How can an antibody grip a helical surface where small alanines and larger nonpolar side chains lie among polar and acidic groups? It has to cover the greasy patches while leaving polar atoms access to water or a hydrogen-bonding partner. Here that surface belongs to a hemerythrin-like domain-containing protein from an unclassified Limnohabitans.

Target sequence: MNTSTTSIHWSDDFLLGFGPMDETHQEFVSCIAAIQNAAPQDCLVLMDQLLEHATAHFQQEDDWMMATEFPPRTCHMDEHAAVLASITGVRELAIQGAPEKCLPLANELARWFPSHADHLDSALSHWMCKIKYDAKPLVFKRSVAHVTS

Starting antibody Fv: VH: EVQLVESGGALVQPGRSLRLSCAASGFSFTDYDMHWVRQAPGKGLEWVSGIRKDGTIMGYADSVKGRFTISRDNAKNSLYLQVNSLRAEDTALYYCVKLGFLVDYSSGIYSYSGYWGQGTLVTVSS VL: DIVMTQFPLSLPVTPGEPASISCRSSQSLKGGSPLSRLDWYLQKPGQSPQLLIYLSWIQFSGVPDRFSGSGSGTDFTLKISRVEAEDVGVYYCMQFLSGLTFGQGTRLEIK

In silico complex, binder last:
Amino acid sequence: MNTSTTSIHWSDDFLLGFGPMDETHQEFVSCIAAIQNAAPQDCLVLMDQLLEHATAHFQQEDDWMMATEFPPRTCHMDEHAAVLASITGVRELAIQGAPEKCLPLANELARWFPSHADHLDSALSHWMCKIKYDAKPLVFKRSVAHVTS
Amino acid sequence: EVQLVESGGALVQPGRSLRLSCAASGFSFTDYDMHWVRQAPGKGLEWVSGIRKDGTIMGYADSVKGRFTISRDNAKNSLYLQVNSLRAEDTALYYCVKLGFLVDYSSGIYSYSGYWGQGTLVTVSS
Amino acid sequence: DIVMTQFPLSLPVTPGEPASISCRSSQSLKGGSPLSRLDWYLQKPGQSPQLLIYLSWIQFSGVPDRFSGSGSGTDFTLKISRVEAEDVGVYYCMQFLSGLTFGQGTRLEIK
Repeated sequence: MNTSTTSIHWSDDFLLGFGPMDETHQEFVSCIAAIQNAAPQDCLVLMDQLLEHATAHFQQEDDWMMATEFPPRTCHMDEHAAVLASITGVRELAIQGAPEKCLPLANELARWFPSHADHLDSALSHWMCKIKYDAKPLVFKRSVAHVTS
Repeated sequence: EVQLVESGGALVQPGRSLRLSCAASGFSFTDYDMHWVRQAPGKGLEWVSGIRKDGTIMGYADSVKGRFTISRDNAKNSLYLQVNSLRAEDTALYYCVKLGFLVDYSSGIYSYSGYWGQGTLVTVSS
Repeated sequence: DIVMTQFPLSLPVTPGEPASISCRSSQSLKGGSPLSRLDWYLQKPGQSPQLLIYLSWIQFSGVPDRFSGSGSGTDFTLKISRVEAEDVGVYYCMQFLSGLTFGQGTRLEIK
């Protein structure tokens, strides 16, 4: 049976065509997936890893948006802030004896990230490629076939 | 510890003006958006105005636009509301509200806030 | 303008019983993602509002685990698994996607 809740995994559908962003996104997907597949007793360590990667990931993007005066930066940075706050809040709940909250968070992030990438990070990727002049996003999609969503 | 202390509320006649203040302490004031929310006696909560952490964007409820002005002085850790042309329906307890996300990449601290002061009472009565 | 509607407006509860409060918004609170910009507050008699739940379902620090939030987009629920006497007060949902807007409040009383 295909599960009604599936782990996120990296595929070419996530590629946006800006290399530094694509590399960070692959690592982020791996962190989410690790929590989705972990036993509860392992979640706190994995939440720490997720927070570390999300921090670096969003700091890099926020820095790009601020340095280039990306027009929709406020909305994009607000999304990053909400995610960082949610990771931090759930990590605190796990420390206080509710590690079962980590899986729902990971599932929410797994649902959130494709939409965030398609709408917000895609716009930033295109903007960054345009700023660098002559850079075009080059995306080769082959992973539609990881089929069991 | 987070403290928000409102002042400046008074009993006044319609058409008068007041300046409400909120002194903030126990947190980095410049990291947060700030809001005024009011509550008429026996009634629910009503947003009045908000100001972004850098002071560059302000929002107002339709009921107060053109009469109220929000401002902040980040050097003094203070939030203000200038309330002009006061009406009977402006009678309320006015709360200072610290709201929003903290993102401090250098310290790695990320949080959400929704702290309220004790309020300052404005009564508009002839 | 985002309108927030709470149901019920009055909620008498016997101590130890569960309680459920609904909140609906006139438009999605997700912004650019599935993270709903929705808080739940409790105002106890004679006190300022205190934050219970943020982003629809995440308990604020120090809030008892009997309080839980759920919902996404336009429909949200606050649940209290076992009501205690100290839970008396008025519960508000608040959106913070565009300005702030509060529901009408739900007065929880012990009967």

Structures and outcomes alike come from computation, not from an assay. Residues are numbered sequentially along each chain; H: and L: mark the antibody's heavy and light chains, and target residues have no prefix.

In the starting design, which is the first running best, CDR-H3 lies against target residues including T55, D62, A81 and L84. CDR-L1 reaches E79 and W112, while CDR-L2 covers the area around V90.

## Variant 1

What happens when H:Y110->H puts a smaller, more polar ring in CDR-H3?

Result: The variant ranks far lower than the start. Tyrosine rests against L51, T55 and L84 and hydrogen-bonds to T55. Histidine keeps that bond but loses L51, and the antibody shifts. A new backbone hydrogen bond to T88 and contact between L:Y54 and A85 apparently do not compensate.

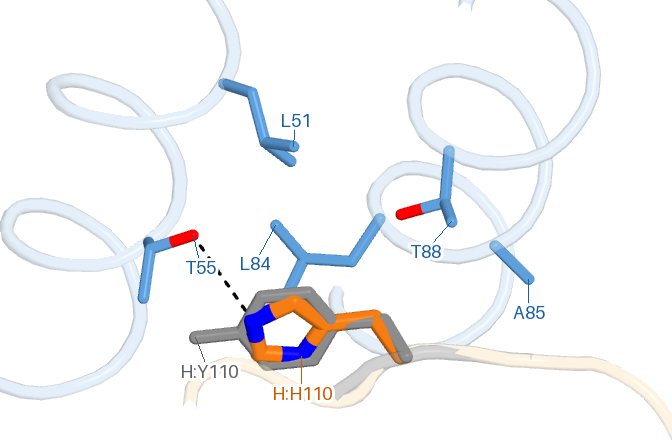
H:Y110->H near L51, T55 and L84, with the old side chain gray, the new one orange and target residues blue. Dashes in these pictures mark polar contacts in a single prediction; the discussion ignores those that don't recur across predictions.

## Variant 2

How does trading charge for a nonpolar branch, H:R52->I in CDR-H2, affect the complex?

Result: The calculation strongly disfavors it. Arginine only grazes T74 and D78, yet with isoleucine the antibody cannot be placed reliably. Such faint contacts do not explain so large a loss.

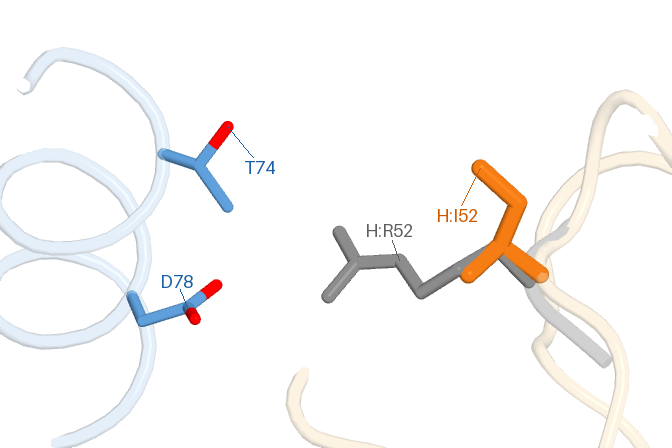
H:R52->I, overlaid on the earlier pose beside T74 and D78.

## Variant 3

What follows from combining H:Y110->M and H:S111->M in CDR-H3 with L:G31->N in CDR-L1?

Result: Binding is predicted to be much weaker, and no dependable arrangement emerges. The serine and glycine originally just brush A85 and E79, respectively. Losing the tyrosine's ring and hydroxyl is a plausible cause, but the swaps cannot be separated.

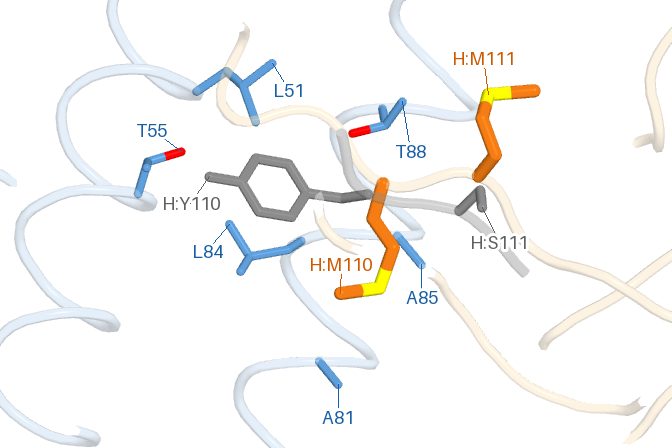
H:Y110->M and H:S111->M, superimposed on the earlier pose near T55, L84 and A85.

## Variant 4

Can leucine stand in for tyrosine in CDR-H3, with H:Y110->L alone?

Result: This swap is predicted to destabilize the complex greatly, leaving its geometry uncertain. Leucine is nonpolar, like the tyrosine's neighbors L51 and L84, but it is shorter and its side chain cannot hydrogen-bond to T55. Greasiness alone seems insufficient here.

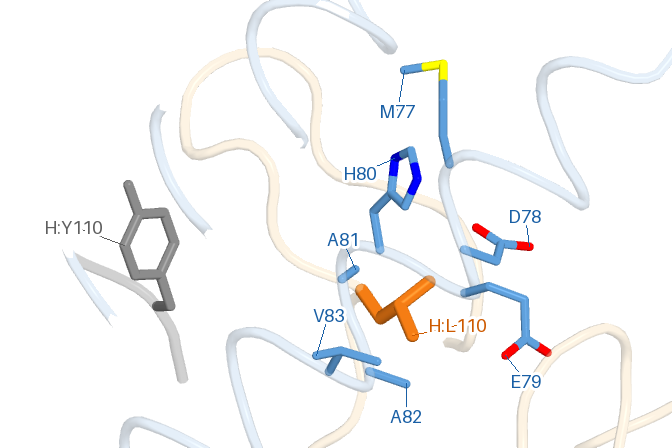
H:Y110->L on the earlier pose, with target residues M77 through V83.

## Variant 5

What does exchanging proline's ring for a branched side chain, L:P34->V, do in CDR-L1?

Result: The variant is predicted to bind more tightly and becomes the running best. Both residues lie against W112, so no new partner explains the gain. Valine frees the backbone from proline's constraint and restores an amide hydrogen, which may let the loop settle more comfortably.

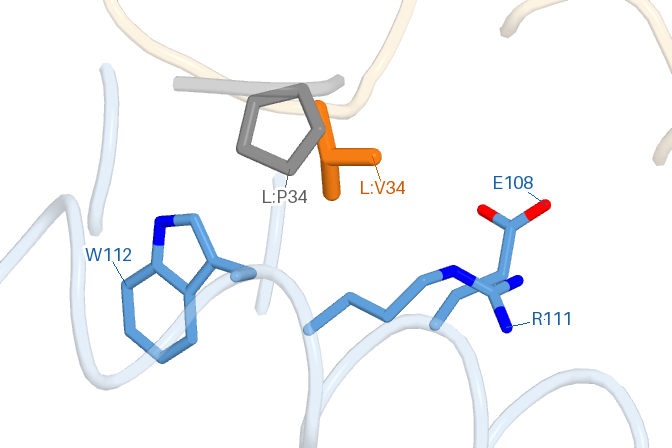
L:P34->V beside E108, R111 and W112.

## Variant 6

With L:V34 carried forward, how does H:Y105->H fare in CDR-H3?

Result: It ranks far below the running best. Tyrosine contacts T55, F58, Q59, D62 and L84 and hydrogen-bonds to D62, whereas histidine retains only Q59. Nearby, H:V103 loses L84, and H:Y110 loses L51 and its bond to T55. The longer ring of H:Y105 may therefore brace the whole loop.

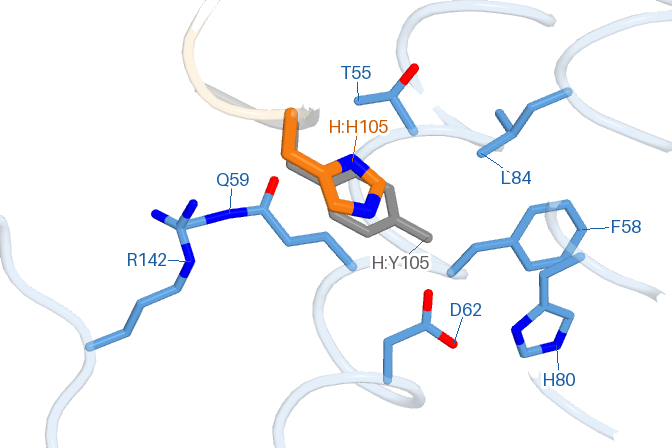
H:Y105->H among T55, F58, Q59, D62 and L84.

## Variant 7

What if CDR-H3 takes H:F101->M and H:Y105->A while CDR-L1 takes L:G32->Y?

Result: The combination is heavily disfavored by the calculation, which finds no trustworthy placement. It removes the phenylalanine ring covering A81, A82 and A85 and the tyrosine bonded to D62, while adding bulk near E79. Any of these could contribute.

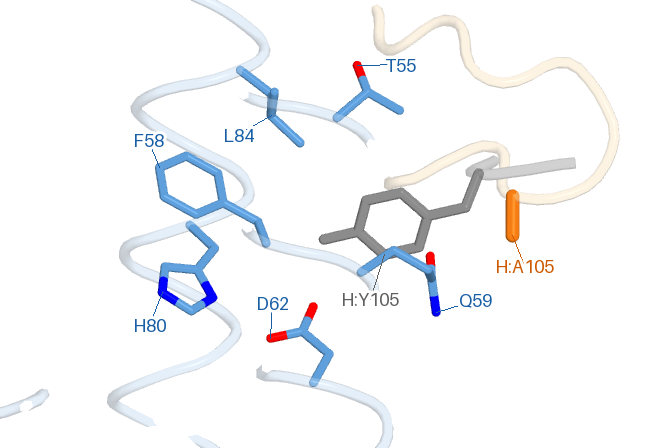
H:Y105->A with F58, Q59, D62 and L84.

## Variant 8

How do H:F29->I in CDR-H1 and H:L102->Y and H:Y110->H in CDR-H3 behave together?

Result: The ranking is about level, so the running best stays. Heavy positions 29 and 102 make no persistent target contact before or after. Histidine keeps L84 and the bond to T55 but lacks L51, and L:R37 gains a salt bridge to D78. Since this histidine is costly in variant 1, its effect appears to depend on the surrounding sequence.

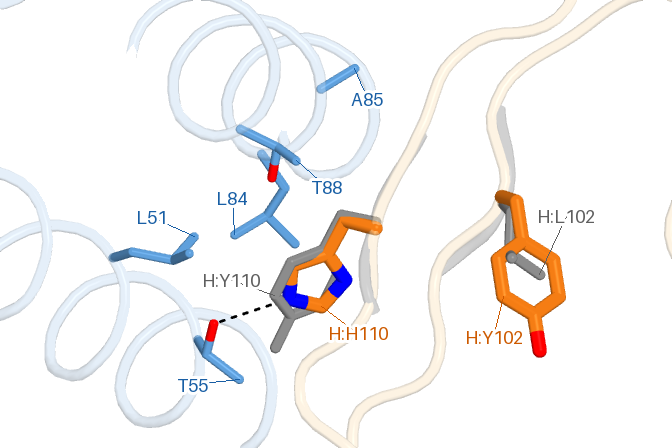
H:Y110->H and H:L102->Y, shown with L51, T55 and L84.

## Variant 9

Where does the design land with H:Y112->F in CDR-H3, L:G32->W in CDR-L1 and L:L55->S in CDR-L2?

Result: It is predicted to bind far more weakly, with no settled orientation. The original residues only skim the target: H:Y112 at A85, L:G32 at E79, and L:L55 at A82 and S86. Tryptophan may crowd a turn suited to glycine, though that swap is not isolated.

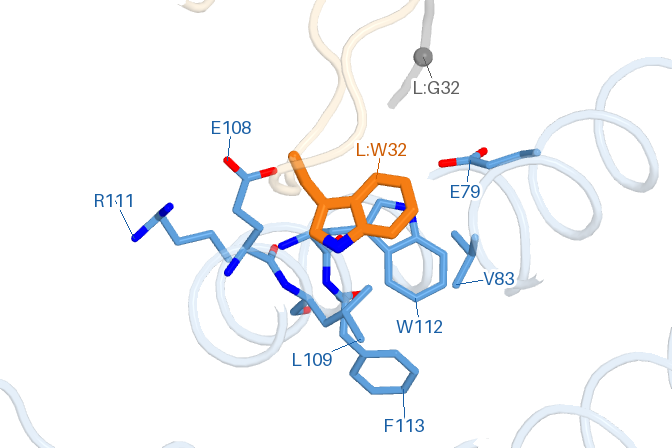
L:G32->W, laid over the earlier pose near E79, E108 and W112.

## Variant 10

What happens when H:L102->Y and H:Y110->H are joined by L:S56->V in CDR-L2?

Result: Predicted binding is essentially unchanged, and the swaps are not kept. Histidine bonds to T55 and touches L84, while the other two positions hold no lasting target contact. Both variants that tolerate this histidine contain H:Y102 and L:V34, so either might offset the smaller ring.

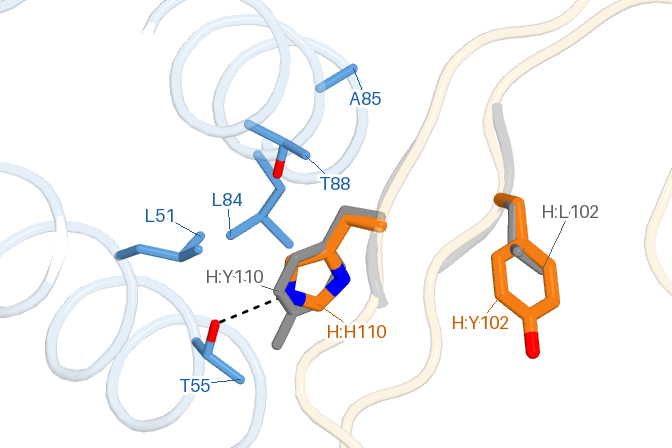
H:Y110->H and H:L102->Y, with T55, L84 and T88 displayed.

## Variant 11

How does the complex respond to H:Y105->W in CDR-H3, L:L35->S in CDR-L1 and L:Y54->G in the framework?

Result: The calculation predicts severe destabilization and leaves the binding mode unresolved. Tryptophan lacks tyrosine's hydroxyl for D62, serine gives up leucine's nonpolar bulk against A82 and V83, and glycine removes a ring bordering A85 and G89. Their individual costs are unknown.

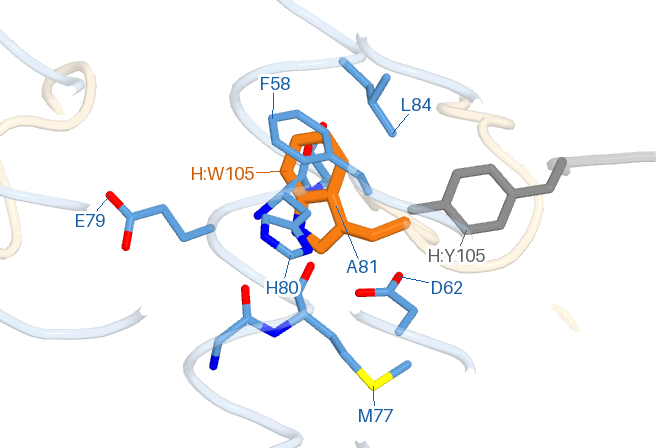
H:Y105->W, placed on the earlier pose near F58, D62 and H80.

## Variant 12

What comes of pairing H:F29->I and H:L102->Y with L:K30->Q in CDR-L1?

Result: This variant ranks higher, and all three swaps enter the running best. Lysine has no stable partner, but glutamine's neutral amide hydrogen-bonds to E108. L:S33 gains a backbone hydrogen bond to W112 and contact with L120, and L:L35 gains a backbone bond to E79, while L:V34 loosens from W112. A reseated CDR-L1 could explain the gain, although the heavy-chain swaps, still without steady target contacts, may help indirectly.

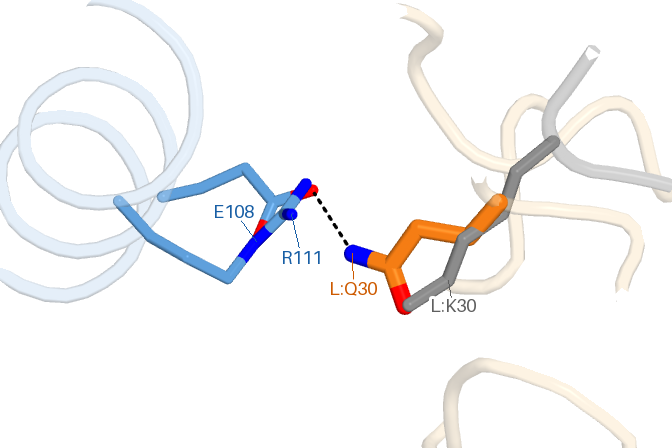
L:K30->Q alongside E108 and R111.

## Variant 13

On this background, what is the effect of H:Y105->R in CDR-H3 with L:G32->Y and L:V34->A in CDR-L1?

Result: Much weaker binding is predicted, without a credible docked structure. Arginine could in principle pair with D62, but may not reproduce the ring's fit against F58 and L84. L:G32 has a backbone bond to S115 in the running best, which tyrosine might disturb; L:V34 only lightly meets E79 and W112.

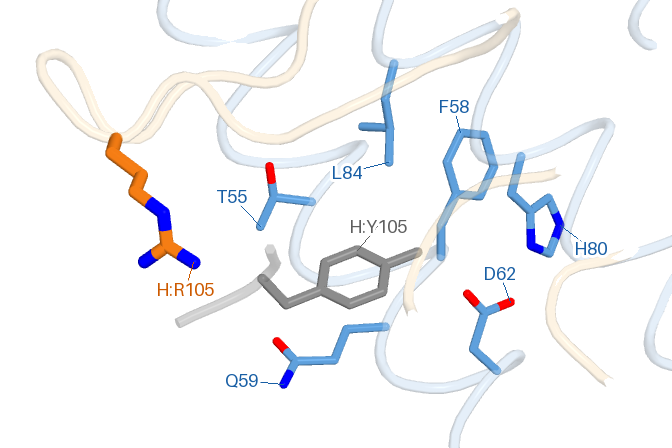
H:Y105->R, overlaid on the earlier pose by F58, D62 and L84.

## Variant 14

Does removing an aromatic ring from CDR-H3 through H:Y112->L make a difference?

Result: The calculation has no clear preference, and the running best keeps tyrosine. Either residue makes only glancing contact with A85, suggesting that the ring contributes little at the interface. L:S33 gains contact with S115 without evident benefit.

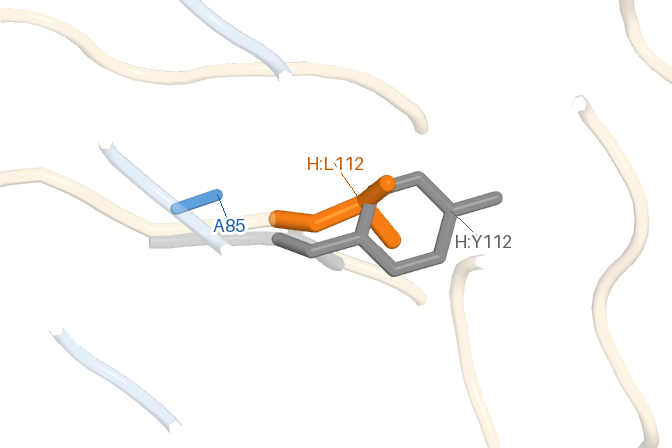
H:Y112->L next to A85.

## Variant 15

What if CDR-H3 becomes more polar through H:F101->T, H:Y110->K and H:Y112->S?

Result: The design ranks much lower and has no well-defined position on the target. It loses the rings that cover A81, A82 and A85 and reach L51 and L84. Polar replacements probably suit these nonpolar surfaces poorly, although no single swap can be blamed.

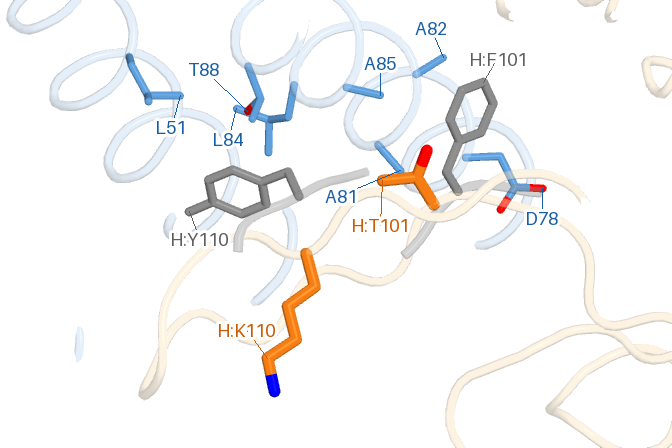
H:F101->T and H:Y110->K with L51, A81, A82, L84 and A85.

## Variant 16

How does a larger nonpolar side chain, L:L55->W, fare in CDR-L2?

Result: It is strongly disfavored by the calculation. Both side chains contact A82, but CDR-L1 changes: L:S33 loses L120 and its backbone bond to W112, and L:L35 loses its backbone bond to E79. Although L:V34 regains W112, the extra bulk seems to unsettle the neighboring loop.

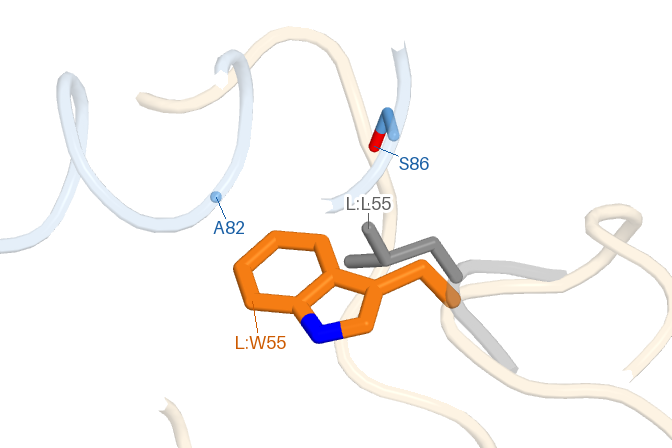
L:L55->W beside A82 and S86.

## What the target wants

The overall best is variant 12, carrying H:F29->I, H:L102->Y, L:K30->Q and the earlier L:P34->V. It ranks far higher than the start, and its interface is predicted with confidence.

Final antibody Fv: VH: EVQLVESGGALVQPGRSLRLSCAASGFSITDYDMHWVRQAPGKGLEWVSGIRKDGTIMGYADSVKGRFTISRDNAKNSLYLQVNSLRAEDTALYYCVKLGFYVDYSSGIYSYSGYWGQGTLVTVSS VL: DIVMTQFPLSLPVTPGEPASISCRSSQSLQGGSVLSRLDWYLQKPGQSPQLLIYLSWIQFSGVPDRFSGSGSGTDFTLKISRVEAEDVGVYYCMQFLSGLTFGQGTRLEIK

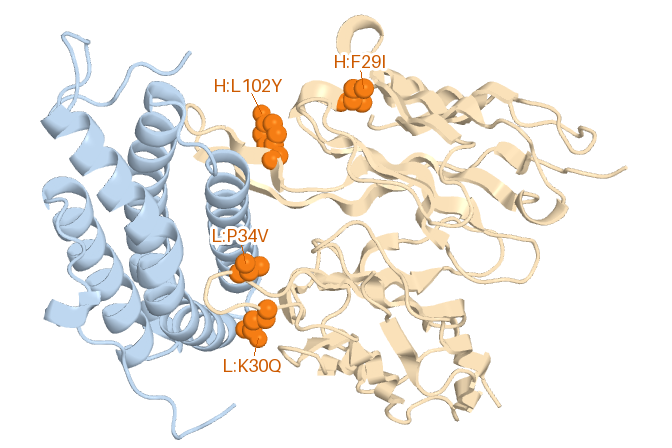
The final complex, with the target pale blue, the antibody pale orange and side chains that differ from the start as orange spheres.

The predictions favor an aromatic CDR-H3 that combines nonpolar cover with hydrogen bonding. Tyrosine at H:105 spans F58 and L84 while bonding to D62, and every variant replacing it ranks far lower. Tyrosine at H:110 reaches L51 and bonds to T55, with histidine tolerated only in some backgrounds. H:F101 and H:V103 cover the alanine-rich helix, though neither is tested alone, and peripheral H:112 accepts leucine.

On the light chain, the predictions favor valine over proline at L:34. The preferred CDR-L1 also has glutamine at L:30 facing E108, with backbone hydrogen bonds through L:G32, L:S33 and L:L35. In CDR-L2, leucine suits L:55, while the unvaried L:W57 and L:I58 supply nonpolar contact around V90.

The calculations argue against stripping the central CDR-H3 rings, replacing H:R52 with isoleucine or enlarging L:55 to tryptophan. Large aromatics at L:32 also look risky, although they appear only alongside other swaps.